The nanobody covers a largely helical surface of a bacterial tetratricopeptide repeat protein. CDR1 and CDR2 meet a helix bearing exposed glutamates, while CDR3 lies across arginines and aromatic side chains. All structures and outcomes here come from computed predictions, with no affinity measured.

Target sequence: MTTFETLAERYERGVTFFEARDYITAAELLGTVSAEEPGNLAVRMLLARAYYHSAQLGRAEQELRKAVEQDPSDAYAHLLLGRTLQRQSRHGEGQGHLRLAAALSGEAAYAAFAP

Starting nanobody: EVQLVESGGGVVQPGGSLRLSCAASGFTISDYYMYWYRQAAGIERELIASIGLTGLTFYADSVKGRFTISRDNSENTMYLQMNSLRAEDTGLYYCVKSPGGFPLDEEDEKLGHWGQGTLVTVSS

The predicted pose of the binder on its target:
């Protein structure tokens, strides 16, 4: 029996593991999706979040810097990068990204992350 | 304008069942990740179930096998069927929409859109 899983379905399985807090498995699945679609920002962002929550902060940062290069105006990418840098005790650079996220979003909810 | 209106909460005996509804307006429910959260008095909100873009579901261990999330795209409504209810299921149940076509993160839950909640009380 041959079972086909579309790329979208694999991504959703990655999300399922992410929501179950199995961040290692989520990162493995999402990494394969990102490899097949390296320009897919949504996949890259979730992969970075899986790395972040599994304490793979260097890997998270690498993916988030690629995400910001792909779309420098993406407020959520800057928010995530800022949080990743804060966890690495790089508070000056981290705060800079958090404030940029607030400015780019225009949303009051983002401002709460950049006091 | 995004609106989420929960209903179906009430008082029920242990072992009983309830069906919660979340009527959504201002967006198409199948374009977003949708969630049920609950909050008991004095504790943090808990993610209990989600349904993704393709219909894949997730359940917290505390409710797995007892609760079922579903959606009716023609009615733009999400449901939570709650069976075998226990005292610890008592709380305020929220319908939540992801901020975009990506999942909500537990560290930035305020970026989601939240309903006002419907109260479920399980007591004998």
């Amino acid at each position: 029996m041959t079972t086909f899983e579309t790329l979208a379905e694999r991504y959703e399985r990655g999300v399922t593991f992410f929501e179950a807090r199995d961040y290692i498995t989520a990162a493995e699945l999402l990494g394969t999706v990102s490899a097949e679609e390296p320009g897919n920002l949504a996949v890259r962002m979730l992969l970075a979040r899986a790395y972040y929550h599994s304490a793979q902060l260097g890997r998270a940062e690498q993916e988030l810097r690629k995400a910001v290069e792909q779309d420098p105006s993406d407020a959520y990418a800057h928010l995530l990068l800022g949080r990743t840098l804060q966890r690495q005790s790089r508070h000056g650079e981290g705060q800079g990204h958090l404030r940029l996220a607030a400015a780019l979003s225009g949303e009051a909810a983002y401002a709460a992350f950049a006091p | 304008e995004v609106q989420l209106v929960e209903s179906g909460g009430g008082v029920v005996q242990p072992g009983g069942s309830l069906r919660l509804s979340c009527a959504a307006s201002g967006f198409t429910i199948s374009d977003y990740y949708m969630y049920w959260y609950r909050q008991a008095a004095g504790i943090e909100r808990e993610l209990i179930a989600s349904i993704g873009l393709t219909g894949l579901t997730f359940y917290a261990d505390s409710v797995k096998g007892r609760f079922t999330i579903s959606r009716d795209n023609s009615e733009n409504t999400m449901y939570l069927q709650m069976n075998s209810l226990r005292a610890e299921d008592t709380g305020l149940y929220y319908c939540v929409k992801s901020p975009g076509g990506f999942p909500l993160d537990e560290e930035d839950e305020k970026l989601g859109h939240w309903g006002q909640g419907t109260l479920v009380t399980v007591s004998s």

Numbering is sequential along each chain, with no antibody scheme applied. Each step makes substitutions in the running best, initially the starting nanobody, and they carry forward only where stated.

Step 1 combines G52N in CDR2 with E107Q and L111Y in CDR3, for a large predicted loss. Binder E107 originally forms a salt bridge with target R83, and L111 rests among target Y76, A109, Y110 and F113. The variant cannot be placed reliably, so lost charge and crowding are only possible explanations.

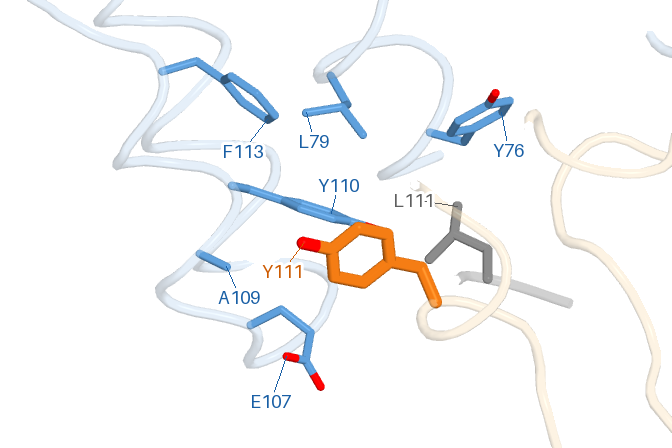
L111Y near target Y76, Y110 and F113, with the old side chain gray, the new one orange and target residues blue. These views use one predicted model apiece and draw its polar contacts as dashes; a bond that most other predictions lack is treated as absent in the text.

With Y32D, E107S and K110D in step 2, predicted binding is much weaker. Binder Y32 has no lasting contact to lose, but serine cannot reproduce the salt bridge to target R83, and aspartate replaces a lysine lying against target F113. No dependable complex emerges to separate these effects.

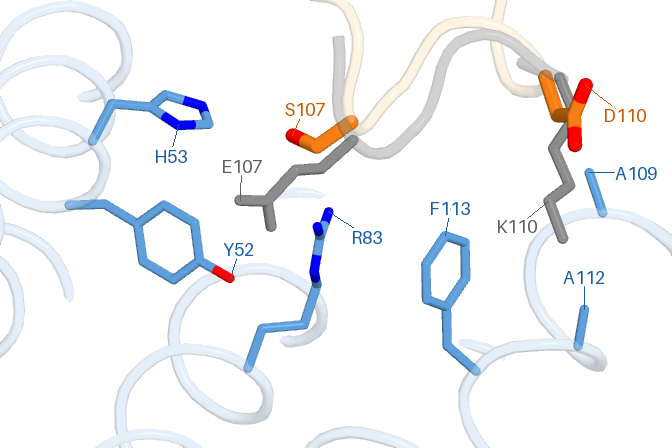
E107S and K110D beside target Y52, H53, R83 and F113.

Step 3 brings S50K, L56T and F102Y, which together are expected to enhance affinity. In CDR2, lysine turns a hydrogen bond with target E19 into a salt bridge, while threonine only grazes target E12. In CDR3, Y102 keeps the contact with target Y76 and also reaches target A42 and M45. Either the charge pair or the broader ring contact may help, and all three substitutions enter the running best.

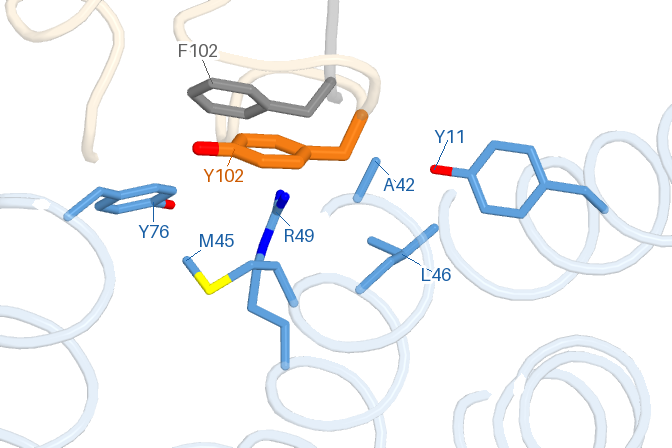
F102Y among target A42, M45 and Y76.

Y102L and D105S, in step 4, make the modelled interaction far weaker. They remove the ring lying against target Y76 and the carboxylate paired with target R49. Either could matter, though the variant's position is too uncertain to show new contacts.

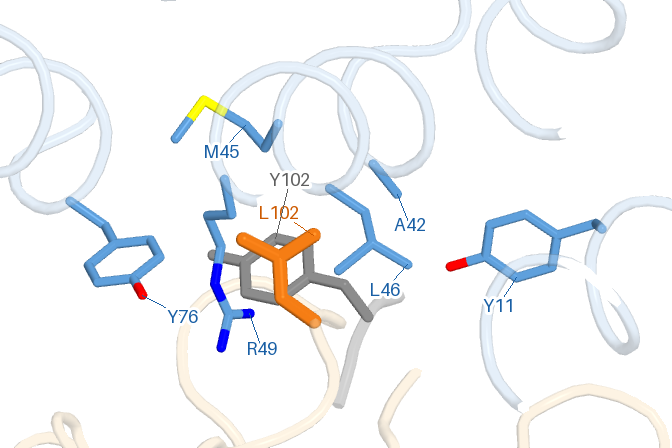
Y102L with target A42, M45, R49 and Y76.

Step 5 makes K50S, G101P and G112A, giving a predicted gain. The salt bridge to target E19 goes, while binder Y35 regains its hydrogen bond to that glutamate and F58 settles against target E19 and A20. Neither P101 nor A112 of the binder touches the target steadily, but replacing glycines may stiffen CDR3. This variant becomes the running best.

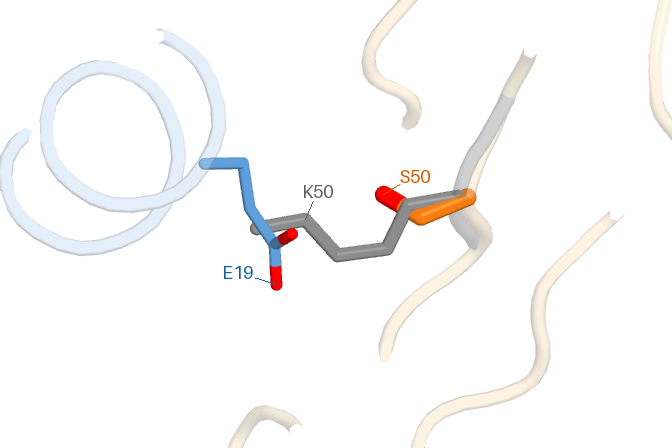
K50S beside target E19, with the old binder laid onto the new pose.

In step 6, Y33F, P103V and L111I are predicted to be very damaging. F33 still meets target V15, and V103 keeps the backbone hydrogen bond to target R49 while touching more of the surface. However, I111 exchanges target F113 for Y76, and binder Y35 loses its bond to target E19. Those changes, or the loss of proline's rigidity, may outweigh the added contact.

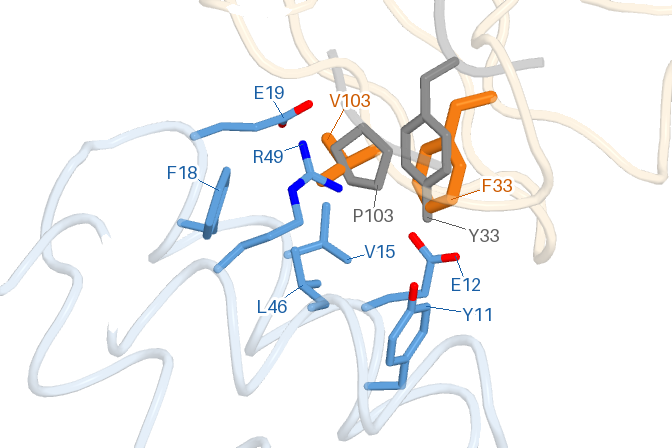
P103V and Y33F near target V15, F18, L46 and R49.

Step 7 introduces S50Q, F58Q and K110T, and predicted binding is far weaker. Both glutamines hydrogen-bond to target E19, but binder Y35 no longer does, and the aromatic cover over target E19 and A20 disappears. T110 makes no steady contact. The new polar bonds seem a poor exchange for the earlier arrangement.

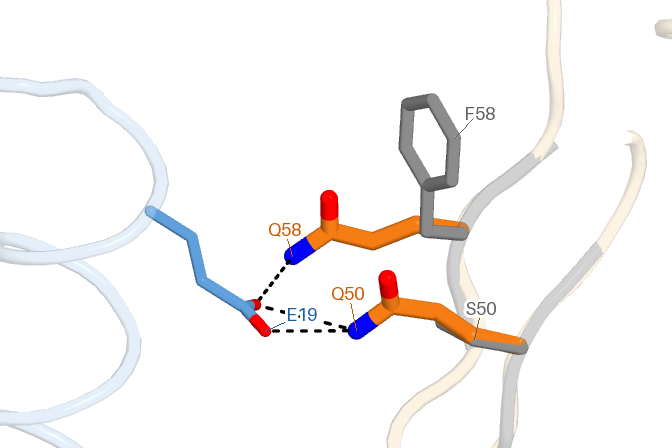
F58Q and S50Q around target E19, with the old binder laid onto the new pose.

Y102R, D105T and K110Q follow in step 8 and are expected to reduce affinity sharply. Binder D105 engages target R49 and H53 in the running best, so removing its charge while adding an arginine plausibly suits this basic patch badly. The new contacts cannot be established.

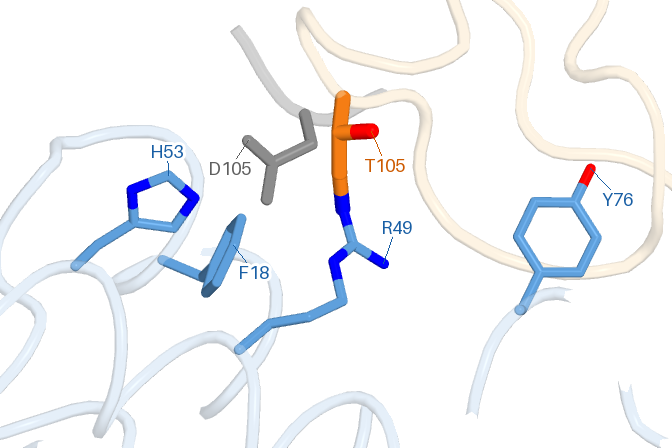
D105T beside target R49 and H53.

Step 9 pairs Y33F with T56L, and the modelled interaction gets stronger. F33 retains the contact with target V15, while L56 lies against target E12 and V15, where threonine only skims the helix. Binder S50 also recovers a hydrogen bond to target E19. Leucine's larger nonpolar surface is a plausible cause, although it is not tested alone. Both substitutions join the running best.

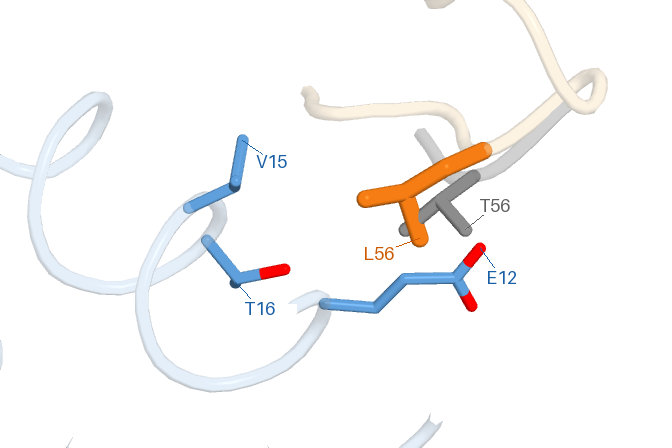
T56L near target E12, V15 and T16.

Step 10 exchanges acids through E106D and D108E, producing a large predicted loss. Their salt bridges to target R21 and R83 survive, but the shorter D106 leaves target H53, and binder Y35 and S50 lose their bonds to target E19. Side-chain length may matter, though the local contacts hardly explain so large an effect.

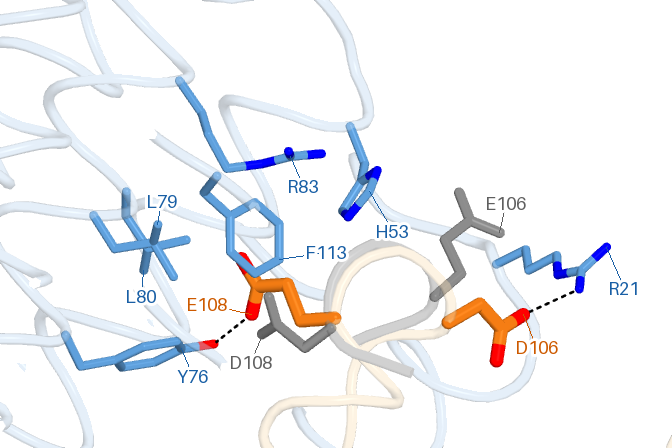
D108E and E106D with target R21, H53, Y76 and R83.

D31I, K110D and L111F, in step 11, leave predicted binding much weaker. Binder position 31 stays out of contact, D110 engages target Y110, and F111 moves from target A109 and F113 toward A75, Y76 and L79. The nanobody shifts and loses hydrogen bonds to target E12 and E19, perhaps in accommodating the altered CDR3.

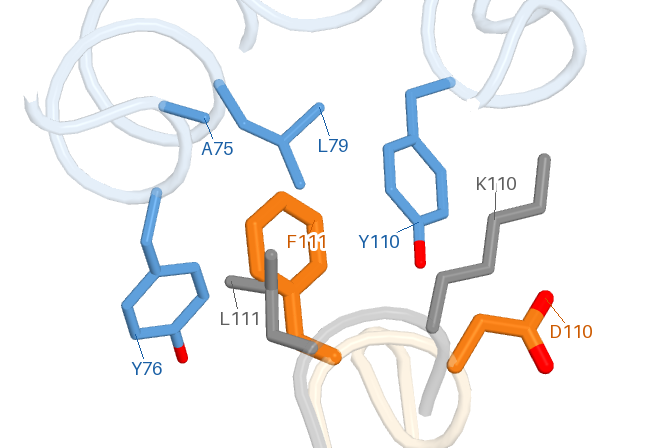
L111F and K110D near target A75, Y76, L79 and Y110, with the old binder laid onto the new pose.

In step 12, T54K and F58M are expected to reduce affinity. Lysine lies against target E12 without replacing threonine's hydrogen bond or forming a salt bridge. Methionine still covers target E19 and A20 and adds T16, but binder L56 loses its hold on target E12 and V15, suggesting a looser CDR2 fit.

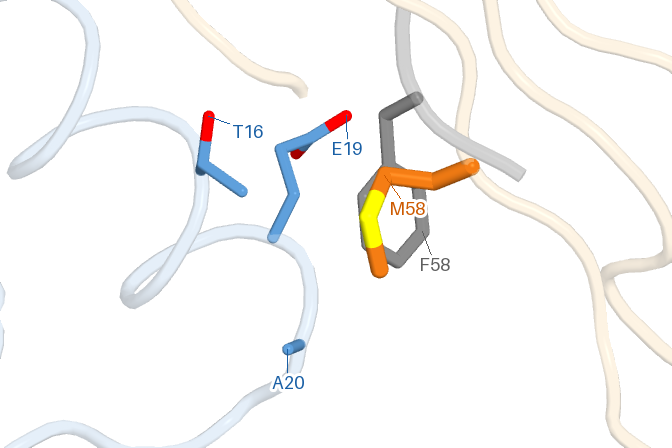
F58M beside target T16, E19 and A20.

Step 13 makes T54N and L104D, a combination predicted to be highly damaging. It replaces the threonine bonded to target E12 and puts a charge where leucine lightly brushes target F18 and R49. Without a trustworthy placement, the cause remains open.

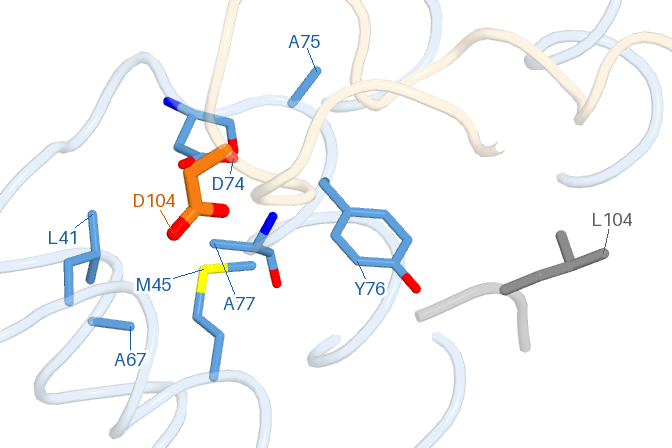
L104D near target M45, D74 and Y76, with the variant laid onto the earlier design's pose.

With Y35K, P103D and E107Q in step 14, the modelled interaction gets much weaker. The original residues meet target E19, the F18/L46 patch and R83, respectively. Aspartate seems ill suited to that nonpolar patch, and glutamine cannot form a salt bridge, but no reliable structure confirms either reading.

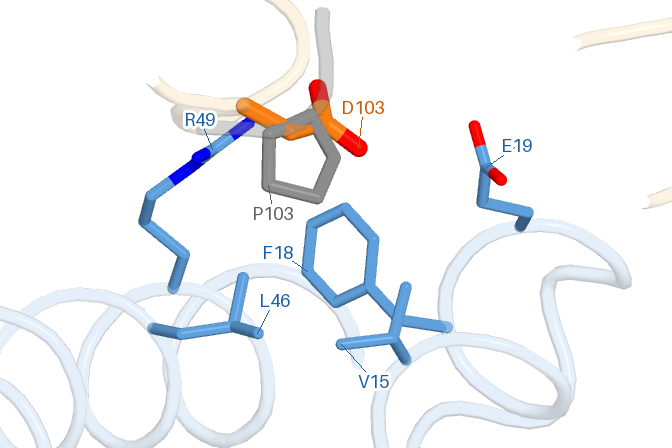
P103D near target F18, L46 and R49, with the variant laid onto the earlier design's pose.

Step 15 combines Y35L, Y102L and L104D, for a steep predicted loss. Leucine cannot supply binder Y35's hydrogen bond to target E19 or Y102's aromatic contact with target Y76. How the variant would sit is unresolved.

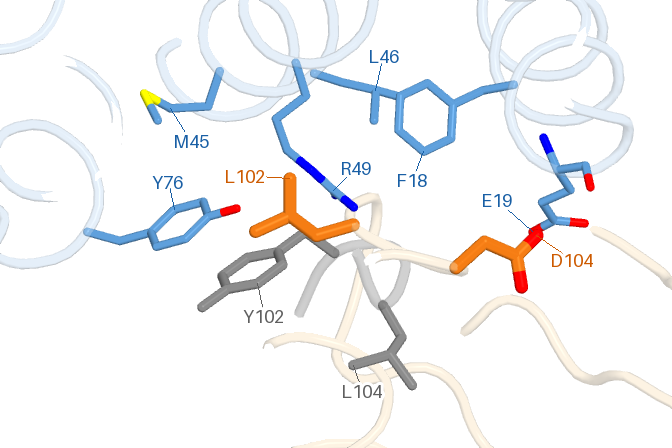
Y102L and L104D with target F18, R49 and Y76.

F58H, P103E and K110W, in step 16, are expected to reduce affinity greatly. More polar residues replace those covering target A20, F18 and L46, and a bulky ring replaces a lysine at the interface's edge. Poorer nonpolar contact is a reasonable guess, since no convincing binding arrangement results.

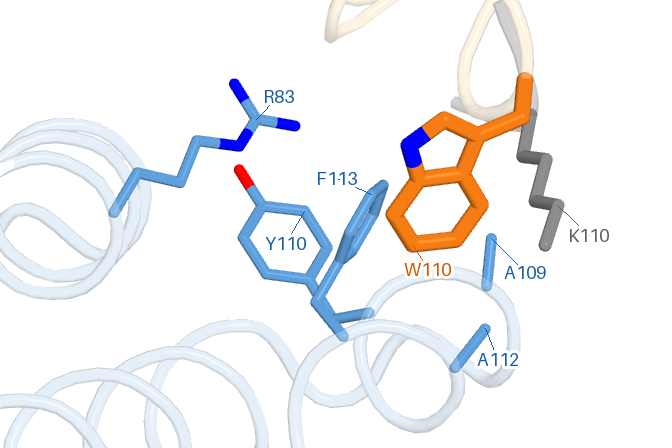
K110W near target A109, A112 and F113, with the variant laid onto the earlier design's pose.

Step 17 introduces S50R and T54R, and predicted binding is far weaker. R50 forms a salt bridge with target E19, and R54 reaches target A8 and has a backbone hydrogen bond with E12. Meanwhile binder F58 loses target E19 and A20, and L56 loses target V15. The long arginines may displace their neighbours despite complementing the helix's charge.

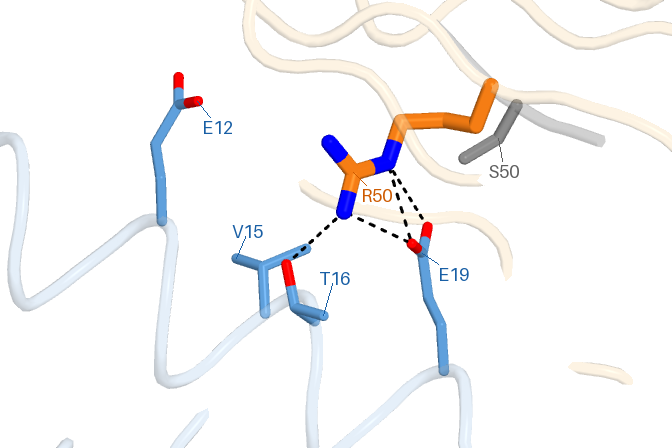
S50R beside target E12, V15, T16 and E19.

In step 18, S50K, Y102F and L111M give a large predicted loss. K50 pairs with target E19 and F102 touches target A42, M45 and Y76, but M111 gives up target A109 and F113. The nanobody shifts, and binder Y35 loses its bond to target E19. Since S50K also appears in the predicted gain of step 3, its effect may depend on context or be masked by its partners.

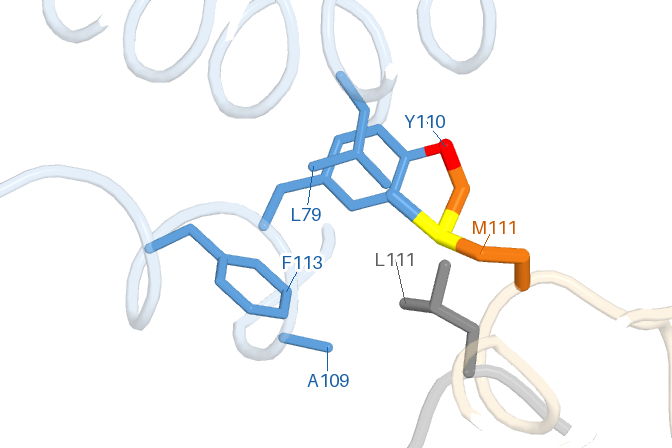
L111M among target L79, A109, Y110 and F113.

The overall best is the variant from step 9, with a confidently modelled interface and much stronger predicted binding than the start. It carries Y33F, G101P, F102Y and G112A, with positions 50 and 56 back at their starting residues.

Final nanobody: EVQLVESGGGVVQPGGSLRLSCAASGFTISDYFMYWYRQAAGIERELIASIGLTGLTFYADSVKGRFTISRDNSENTMYLQMNSLRAEDTGLYYCVKSPGPYPLDEEDEKLAHWGQGTLVTVSS

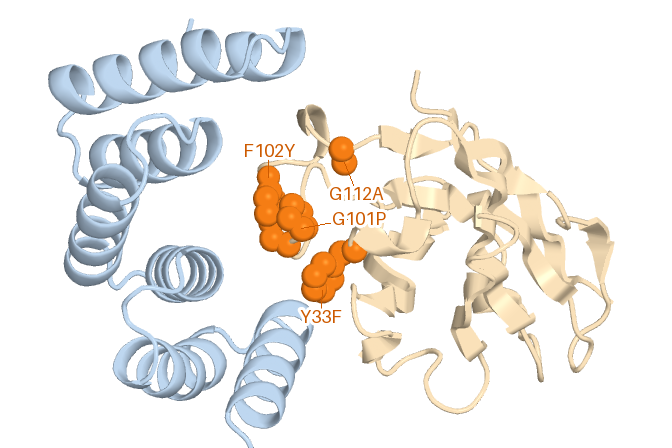
The final complex, with the target pale blue, the binder pale orange and side chains that differ from the start as orange spheres.

Against the target's acidic helix, the predictions favor neutral hydrogen-bond donors surrounded by nonpolar side chains. Binder Y35 and S50 bond to target E19, and binder T54 to target E12, while binder F33, L56 and F58 cover the surface around target V15 and A20. Long basic residues here bring no consistent benefit.

In CDR3, they favor an acidic run: D105 for target R49 and H53, E106 for target R21, and E107 and D108 for target R83. Around it, the preferred binder residues are tyrosine at 102 against target Y76, proline at 103 against target F18 and L46, and leucine at 111 against target A109, Y110 and F113. Binder P101 and A112 may support the loop's shape.

Because the substitutions come in groups, these individual preferences remain inferences. Taken together, the predictions argue against neutralizing or resizing the CDR3 acids, putting acids at binder positions 103 or 104, reshaping L111, or adding contacts at the expense of the existing fit around target E19.